# Single mutations in a minibinder against a *Niastella yeongjuensis* protein

The target was the alkyl hydroperoxide reductase subunit C/thiol specific antioxidant domain-containing protein of *Niastella yeongjuensis*.

Target sequence: MVIPSFKLLLVDSINYFDTRDIAKGKPFVIFYYRSNCPYSRALMDEIIKNMASFKNYQFIIATRSPFNQMKSFYTHFKLNKYKNFIAGLDIENVVPEYYNVKGVPFTAIFDNDKKLVCSFTGRIDGKVILNSINPYK

Starting binder sequence: GAPAGVPEPNSDEELIAIHVSVVMAREGIPYDEETAERYAEIGRKVFAQLSPAERARLTPDEFQRLFDEIRNR

Structure prediction before any mutation:
């Protein structure tokens, strides 16, 4: 299952990131959240605390919340510090509709060719993300 | 309570709130509930011109244009 084409409104409220611009050649993760969800916040916290393990993975950090709540989440977790993070507003609701998202956080893991490997609903151990892409590590 | 975080179709009011928050951000207005509600009144007029299908796929740029059009009347 290949990621659909869609755009995220970035935290500058002006520019968009188009998922067609995700480069092949490294795995990426869609992290879909709601700003006030404790489980979403706990998983983000774990990813950041283990960033040394995740630096080679592109993270698409998407939400459908009011822009101020997305910005608050972005600022709280200092997502601007991480070049492998792209955060934005999925205002067209593509992620939940395409992946039939049942709850948050939702984590979808894609291989080097943009093909879906697996997805998870709810809080998971960050090691699960790593094991899904590199099963021998 | 325990948040379940079930993604459901956004109601018109939720979509309006999301779009209005983008308008406010673009204008450099710090978020506050009173301003958001004033803008939501304009947002309801925008949605009143649209079908449910059009509302569901409305982009931030399209909302902004319609919003400004009503506001400038």
């Amino acid at each position: 299952m290949v990621i659909p084409s869609f755009k995220l409104l970035l935290v500058d409220s002006i520019n968009y990131f188009d998922t067609r611009d995700i480069a092949k050649g490294k795995p990426f993760v869609i992290f879909y959240y709601r700003s006030n969800c404790p489980y979403s916040r706990a998983l983000m916290d774990e990813i950041i605390k283990n960033m040394a393990s995740f630096k080679n993975y592109q993270f698409i950090i998407a939400t459908r919340s009011p822009f101020n709540q997305m910005k608050s989440f972005y600022t709280h977790f200092k997502l601007n510090k991480y070049k492998n993070f792209i955060a934005g507003l999925d205002i067209e609701n593509v992620v939940p509709e395409y992946y039939n998202v049942k709850g948050v956080p939702f984590t979808a893991i894609f291989d080097n060719d943009k093909k879906l490997v697996c997805s998870f609903t709810g809080r998971i151990d960050g090691k699960v993300i790593l094991n899904s892409i590199n099963p021998y590590k | 309570g325990a948040p379940a975080g079930v993604p459901e179709p956004n109601s018109d009011e939720e979509l309006i709130a999301i779009h209005v928050s983008v308008v406010m951000a673009r204008e450099g207005i710090p978020y506050d509930e009173e301003t958001a509600e004033r803008y939501a009144e304009i947002g309801r007029k925008v949605f009143a011109q649209l079908s449910p299908a059009e509302r569901a796929r409305l982009t931030p740029d399209e909302f902004q244009r319609l919003f400004d059009e009503i506001r400038n009347r």

All structures and binding outcomes described here were computed, and none was measured in an assay.

## 1. Y31I

Next to the starting design, the Y31I variant was predicted to bind about equally well. Tyrosine and isoleucine both rested against target N68 from a binder loop, suggesting that this contact did not require the hydroxyl group. The starting design remained the incumbent.

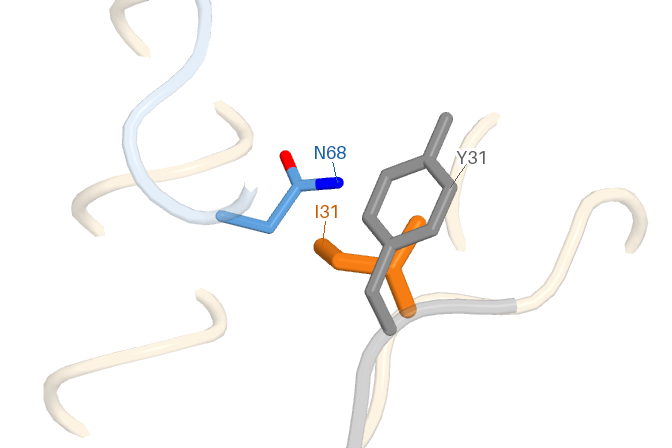
Y31I beside target N68, with the old side chain in gray, the new one in orange and target residues in blue. These views use one predicted model apiece and draw its polar contacts as dashes; only those that persist from model to model count as bonds in the text.

## 2. P60L

P60L improved predicted affinity and was carried forward. In helix 4, proline had touched target L9, Y16 and I91, whereas leucine met only I91. Elsewhere, binder P3 gained contact with target Y39 and a backbone hydrogen bond to R123, binder E14 formed a salt bridge with target R34, and binder I18 lost I91. Leucine may have fitted the hydrophobic surface better, although the distant changes could also have contributed.

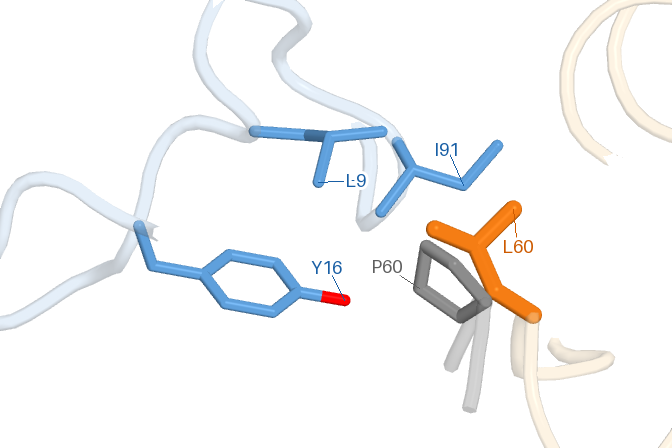
P60L with target L9, Y16 and I91.

## 3. E8D

When E8D was introduced into the incumbent, predicted binding held roughly steady. The loop glutamate had only grazed target R34, and the shorter aspartate made no stable contact. The pose shifted, gaining contacts with target L9 and I91 while losing the backbone hydrogen bonds to R123 and V104. E8 was retained.

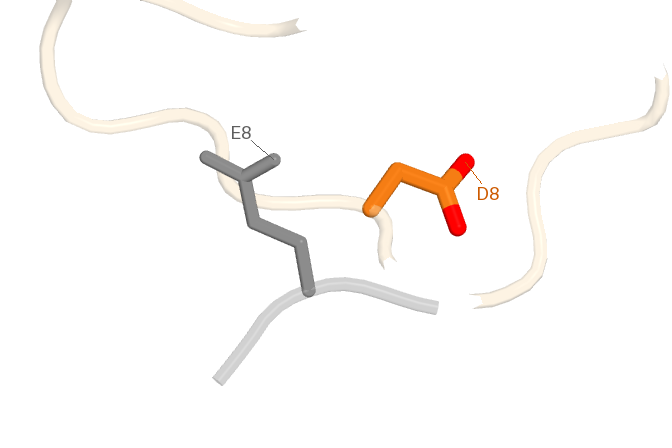
E8D, with the old binder superimposed on the new pose and no target residue near enough to draw.

## 4. R26W

Compared with the incumbent, the R26W variant was predicted to bind less well. Tryptophan in helix 1 preserved arginine's contact with target S13 and the hydrogen bond to its backbone, but lost the hydrogen bond to target Y16. Arginine, with its flexible reach and several donors, was probably better able to serve both partners, and it stayed.

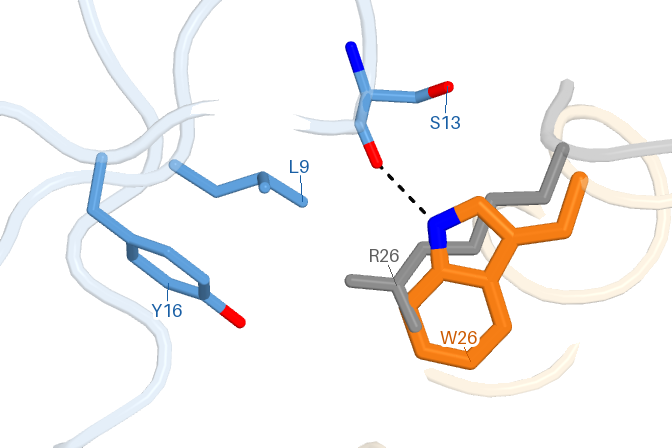
R26W with target L9, S13 and Y16.

## 5. V22R

V22R sharply weakened predicted affinity and was discarded. Valine in helix 1 had nestled against target L9 and F67, while the arginine variant could not be placed reliably on the target. A long, charged side chain was presumably unsuited to these hydrophobic neighbours.

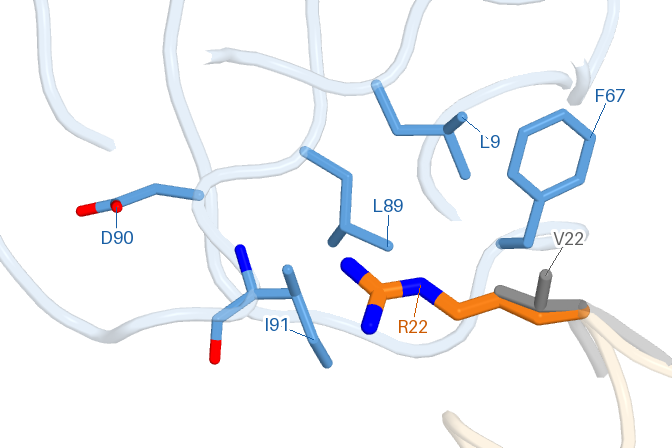
V22R superimposed on the earlier pose, with target L9, F67, L89, D90 and I91.

## 6. Y31W

With Y31W introduced, predicted binding improved, and the variant became the incumbent. Tryptophan lay against target N68 just as tyrosine and isoleucine had. Its broader ring may have covered the amide more fully, but the contacts alone did not explain the gain.

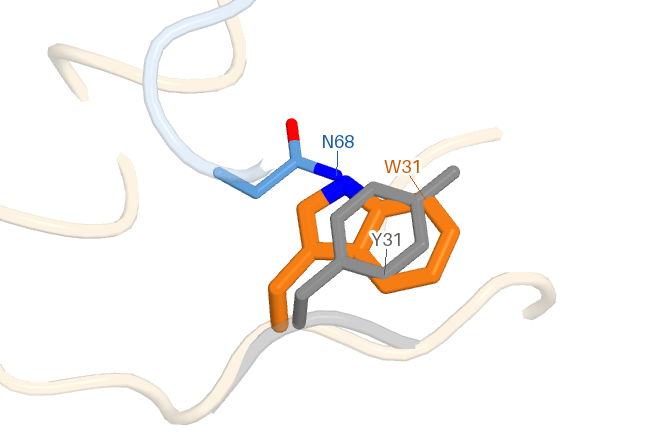
Y31W beside target N68.

## 7. P3E

The P3E variant was predicted to bind about as well as the incumbent, which was kept. In the N-terminal loop, glutamate preserved both the contact with target Y39 and the main-chain hydrogen bond to target R123. Binder A2 and P7 lost contact with target G122 and V101, respectively. The added charge brought no evident benefit despite the nearby arginine.

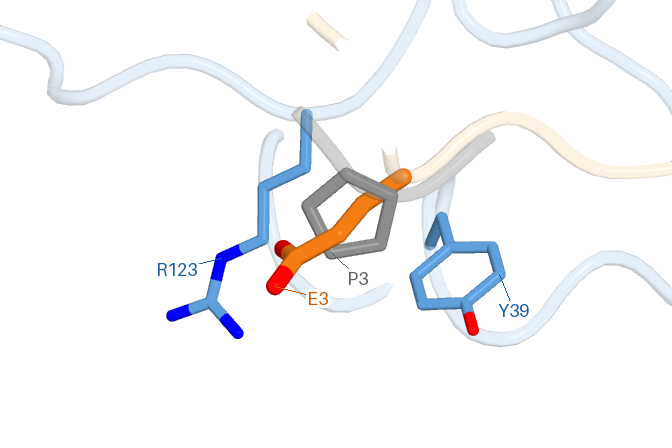
P3E with target Y39 and R123.

## 8. A25Q

A25Q greatly reduced predicted affinity and was rejected. Alanine in helix 1 had sat against target F67, and glutamine reached both F67 and S13. The extra contact was no advantage, perhaps because a larger, polar side chain crowded a place where the helix approached the target closely.

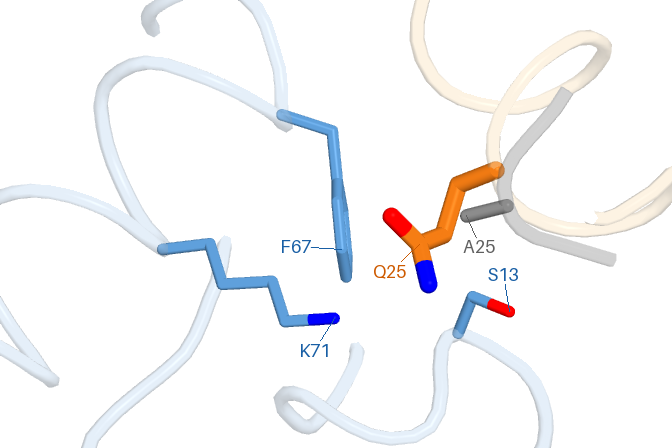
A25Q with target S13, F67 and K71.

## 9. P3G

When P3G was introduced, predicted binding was essentially unchanged, and proline stayed. Glycine gave up target Y39 but kept the backbone hydrogen bond to R123. Binder A4 gained target T121 as binder A2 lost G122. The side chain at position 3 therefore appeared dispensable.

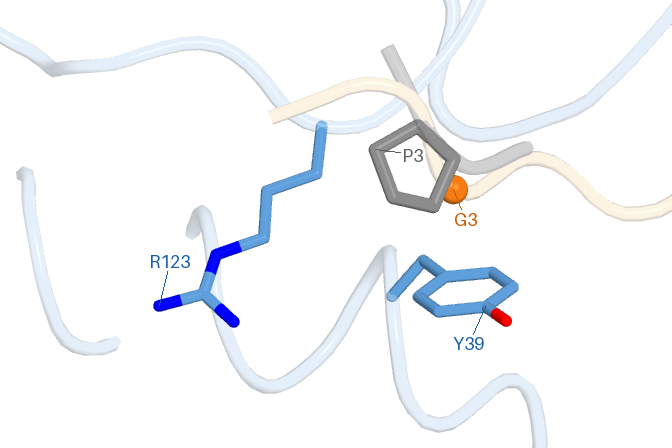
P3G with target Y39 and R123.

## 10. A25L

Relative to the incumbent, the A25L variant was predicted to bind far less well and was dropped. Alanine had fitted against target F67, but leucine yielded no dependable binding arrangement. Because leucine is nonpolar, its failure alongside glutamine pointed to size as a shared problem.

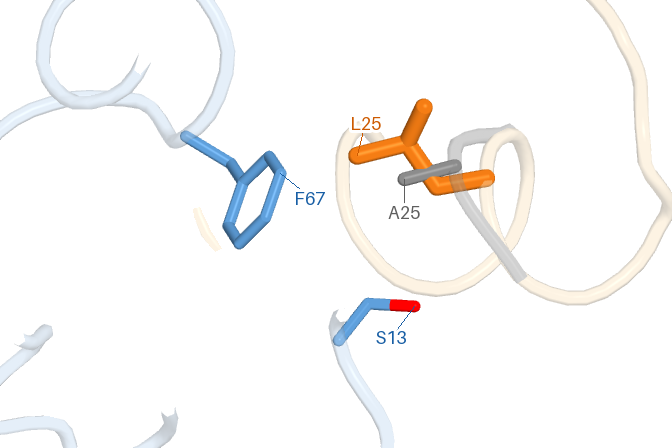
A25L with target S13 and F67.

## 11. I18D

I18D severely weakened predicted affinity and was not kept. Isoleucine in helix 1 had lain along target R64, S65 and P66, whereas the aspartate variant had no well-defined pose. Any attraction to R64 apparently could not offset the loss of nonpolar surface and the cost of shielding a carboxylate from water.

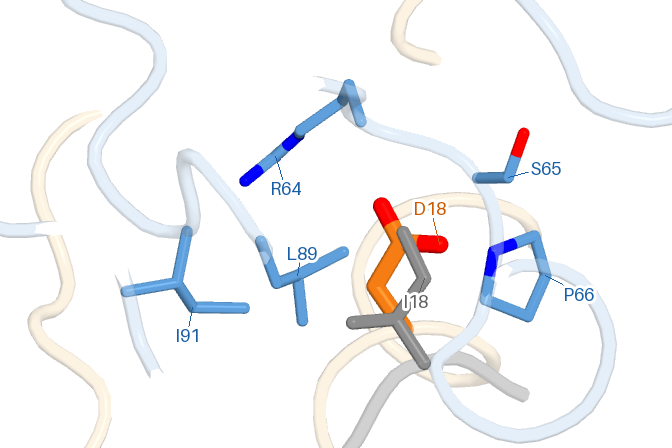
I18D with target R64, S65, P66, L89 and I91.

## 12. L60N

On introduction of L60N, predicted binding declined steeply, so leucine was retained. In this incumbent, leucine touched target L9 as well as I91, while asparagine reached only I91. Together with P60L, the result suggested that this aliphatic patch favored a substantial hydrophobic partner over a polar amide.

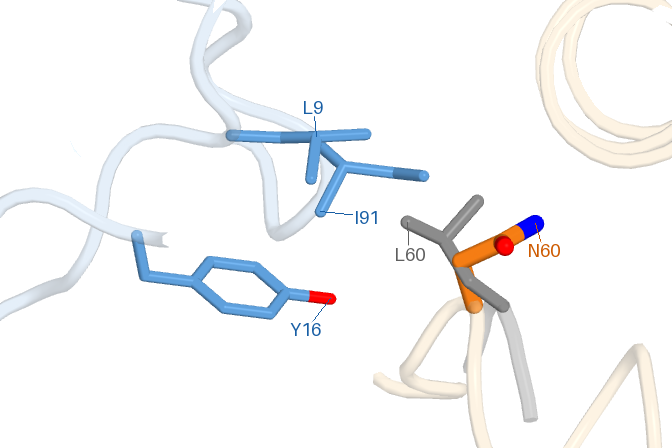
L60N with target L9, Y16 and I91.

## 13. A25H

The A25H variant was predicted to bind much less well than the incumbent and was rejected. Histidine kept target F67, added contacts with D12 and S13, and formed hydrogen bonds to S13 and K71. However, the binder's N-terminal loop lost its backbone hydrogen bonds to target R123 and V104 and its contact with G122. Accommodating the ring may have disturbed the wider interface.

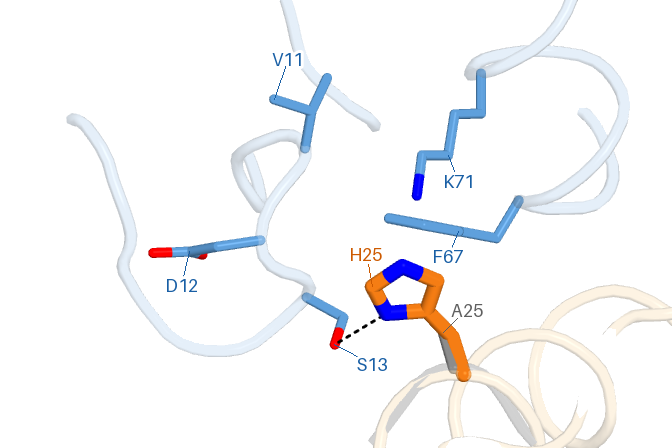
A25H with target V11, D12, S13, F67 and K71.

## 14. P3N

P3N left predicted affinity about where it was, and the incumbent stood. Asparagine maintained the contact with target Y39 and the backbone bond to R123, although binder A2 again lost target G122. The tolerance of glutamate, glycine and asparagine was consistent with a position that acted mainly through its backbone.

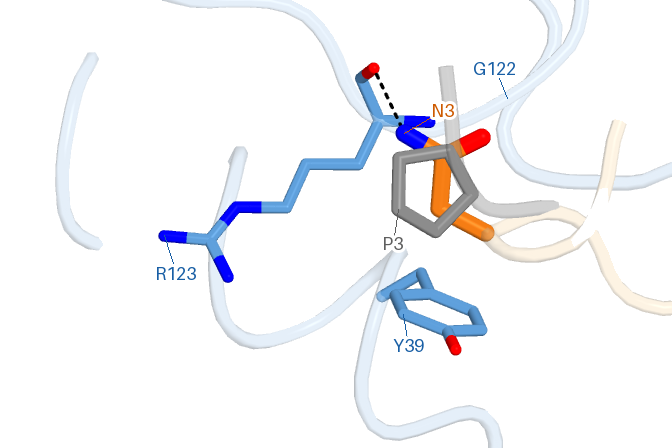
P3N with target Y39, G122 and R123.

## 15. I18Y

When I18Y was introduced, predicted binding improved, and the mutation was carried forward. Tyrosine gave up target S65 and P66, but stayed against R64, formed a hydrogen bond to it and reached L89. The binder's N-terminal loop gained contacts with target R123 and G103 and a backbone hydrogen bond to R34. Lost were the links from binder N10, E14 and V22 to target R64, R34 and F67, respectively. Unlike aspartate, tyrosine offered both a polar group and a broad nonpolar face, which plausibly suited the neighbouring arginine and leucine.

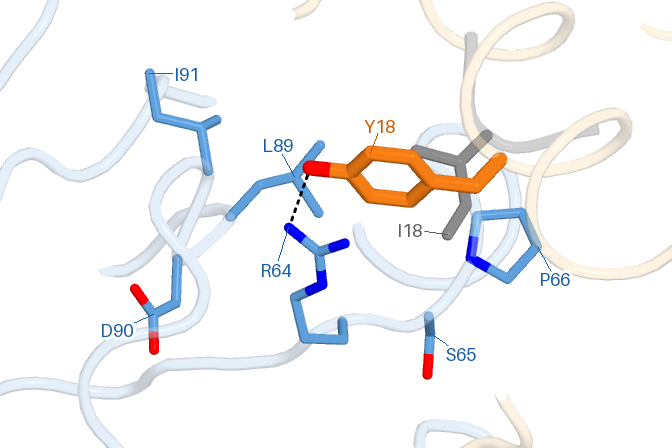
I18Y with target R64, S65, P66, L89, D90 and I91.

## 16. S21A

Next to the incumbent, the S21A variant was predicted to bind less well and was set aside. Serine in helix 1 had touched target P66 and F67 and formed a hydrogen bond to the F67 backbone; alanine merely brushed F67 and L89. The pose shifted, bringing binder E14 and A17 onto target P66 and costing N-terminal contacts with target Y39, G122 and R123. The serine hydroxyl probably helped to position the helix.

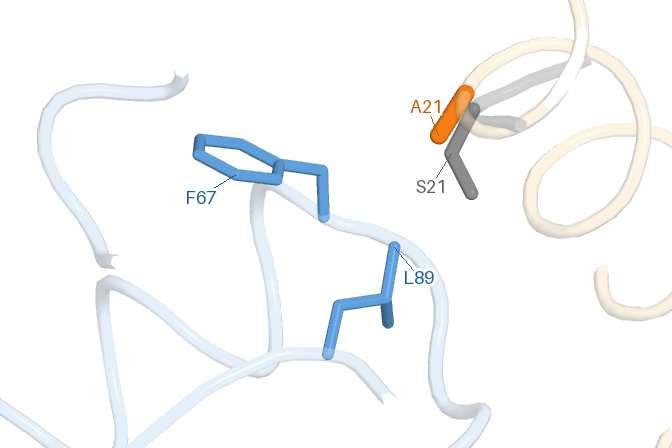
S21A with target F67 and L89, the old binder superimposed on the new pose.

## 17. A25S

A25S weakened predicted affinity, and alanine was kept. Serine left target F67, instead touching L9 and forming hydrogen bonds with Y16. New contacts with target R64 and P66 appeared elsewhere, but binder E8 lost its salt bridge to target R34 and binder A2 lost R123. Since serine is only slightly larger than alanine, the position seemed sensitive to polarity as well as bulk.

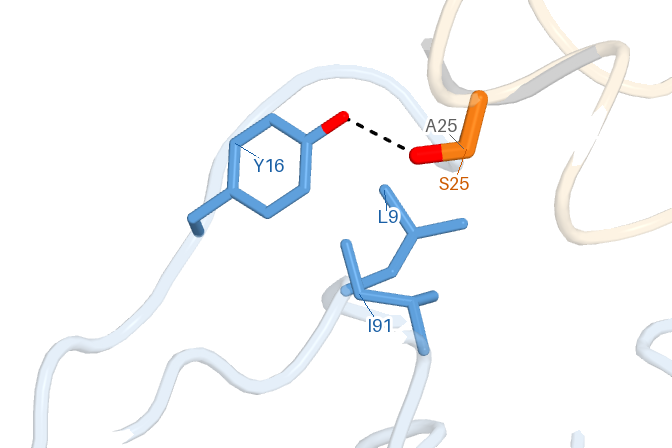
A25S with target L9, Y16 and I91, the old binder superimposed on the new pose.

## 18. V6Q

With V6Q introduced, predicted binding declined, and valine was retained. Both loop residues made a backbone hydrogen bond to target R34, and the only contact lost was between binder A2 and target R123. Branched valine may have favored the loop's bound conformation, but the contacts offered little explanation.

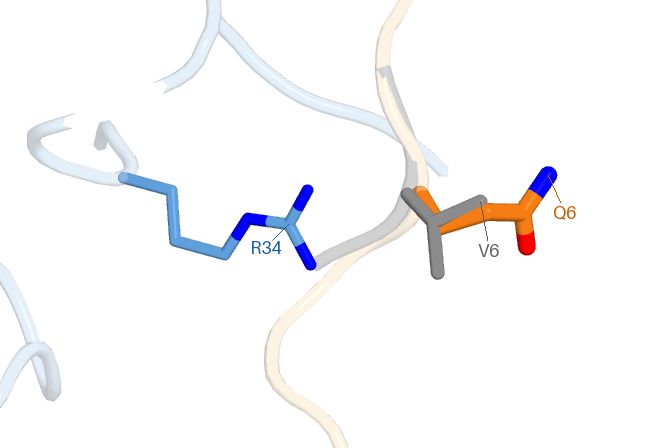
V6Q beside target R34.

## Final design and target preferences

The best design overall was P60L+Y31W+I18Y. It was predicted to bind far better than the starting design, with a confidently modelled interface.

Final binder sequence: GAPAGVPEPNSDEELIAYHVSVVMAREGIPWDEETAERYAEIGRKVFAQLSPAERARLTLDEFQRLFDEIRNR

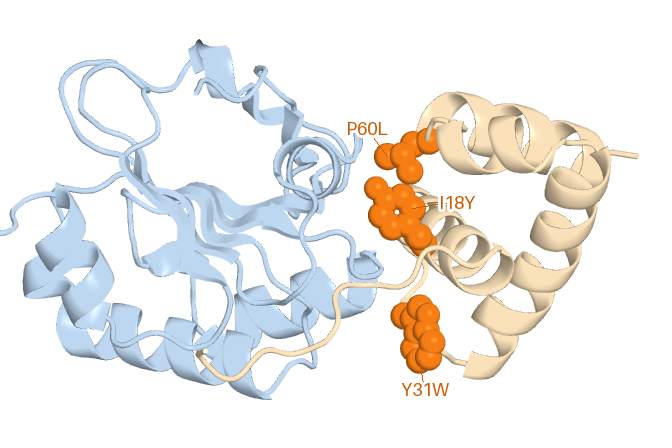
The final complex, with the target in pale blue, the binder in pale orange and the side chains of P60L+Y31W+I18Y as orange spheres.

Binder helix 1 carried much of the interface. The predictions favored tyrosine at position 18 against target R64 and L89, serine at 21 to bond with the target F67 backbone, and a compact hydrophobic residue at 22 beside target L9. They also favored alanine at 25 against target F67 and arginine at 26 to bridge target S13 and Y16. Beyond this helix, tryptophan was preferred at 31 over target N68, and leucine at 60 against target I91.

The binder's N-terminal loop contributed backbone hydrogen bonds to target R123, V104 and R34. Position 3 tolerated varied side chains, whereas position 6 preferred valine to glutamine. Binder E8 formed a salt bridge with target R34 in the final model, although aspartate had been tolerated in an earlier background.

The predictions argued most strongly against aspartate at 18, arginine at 22, asparagine at 60 and bulky residues at 25, where even serine was unfavorable. Additional contacts did not compensate when a side chain appeared too large or too polar for its site.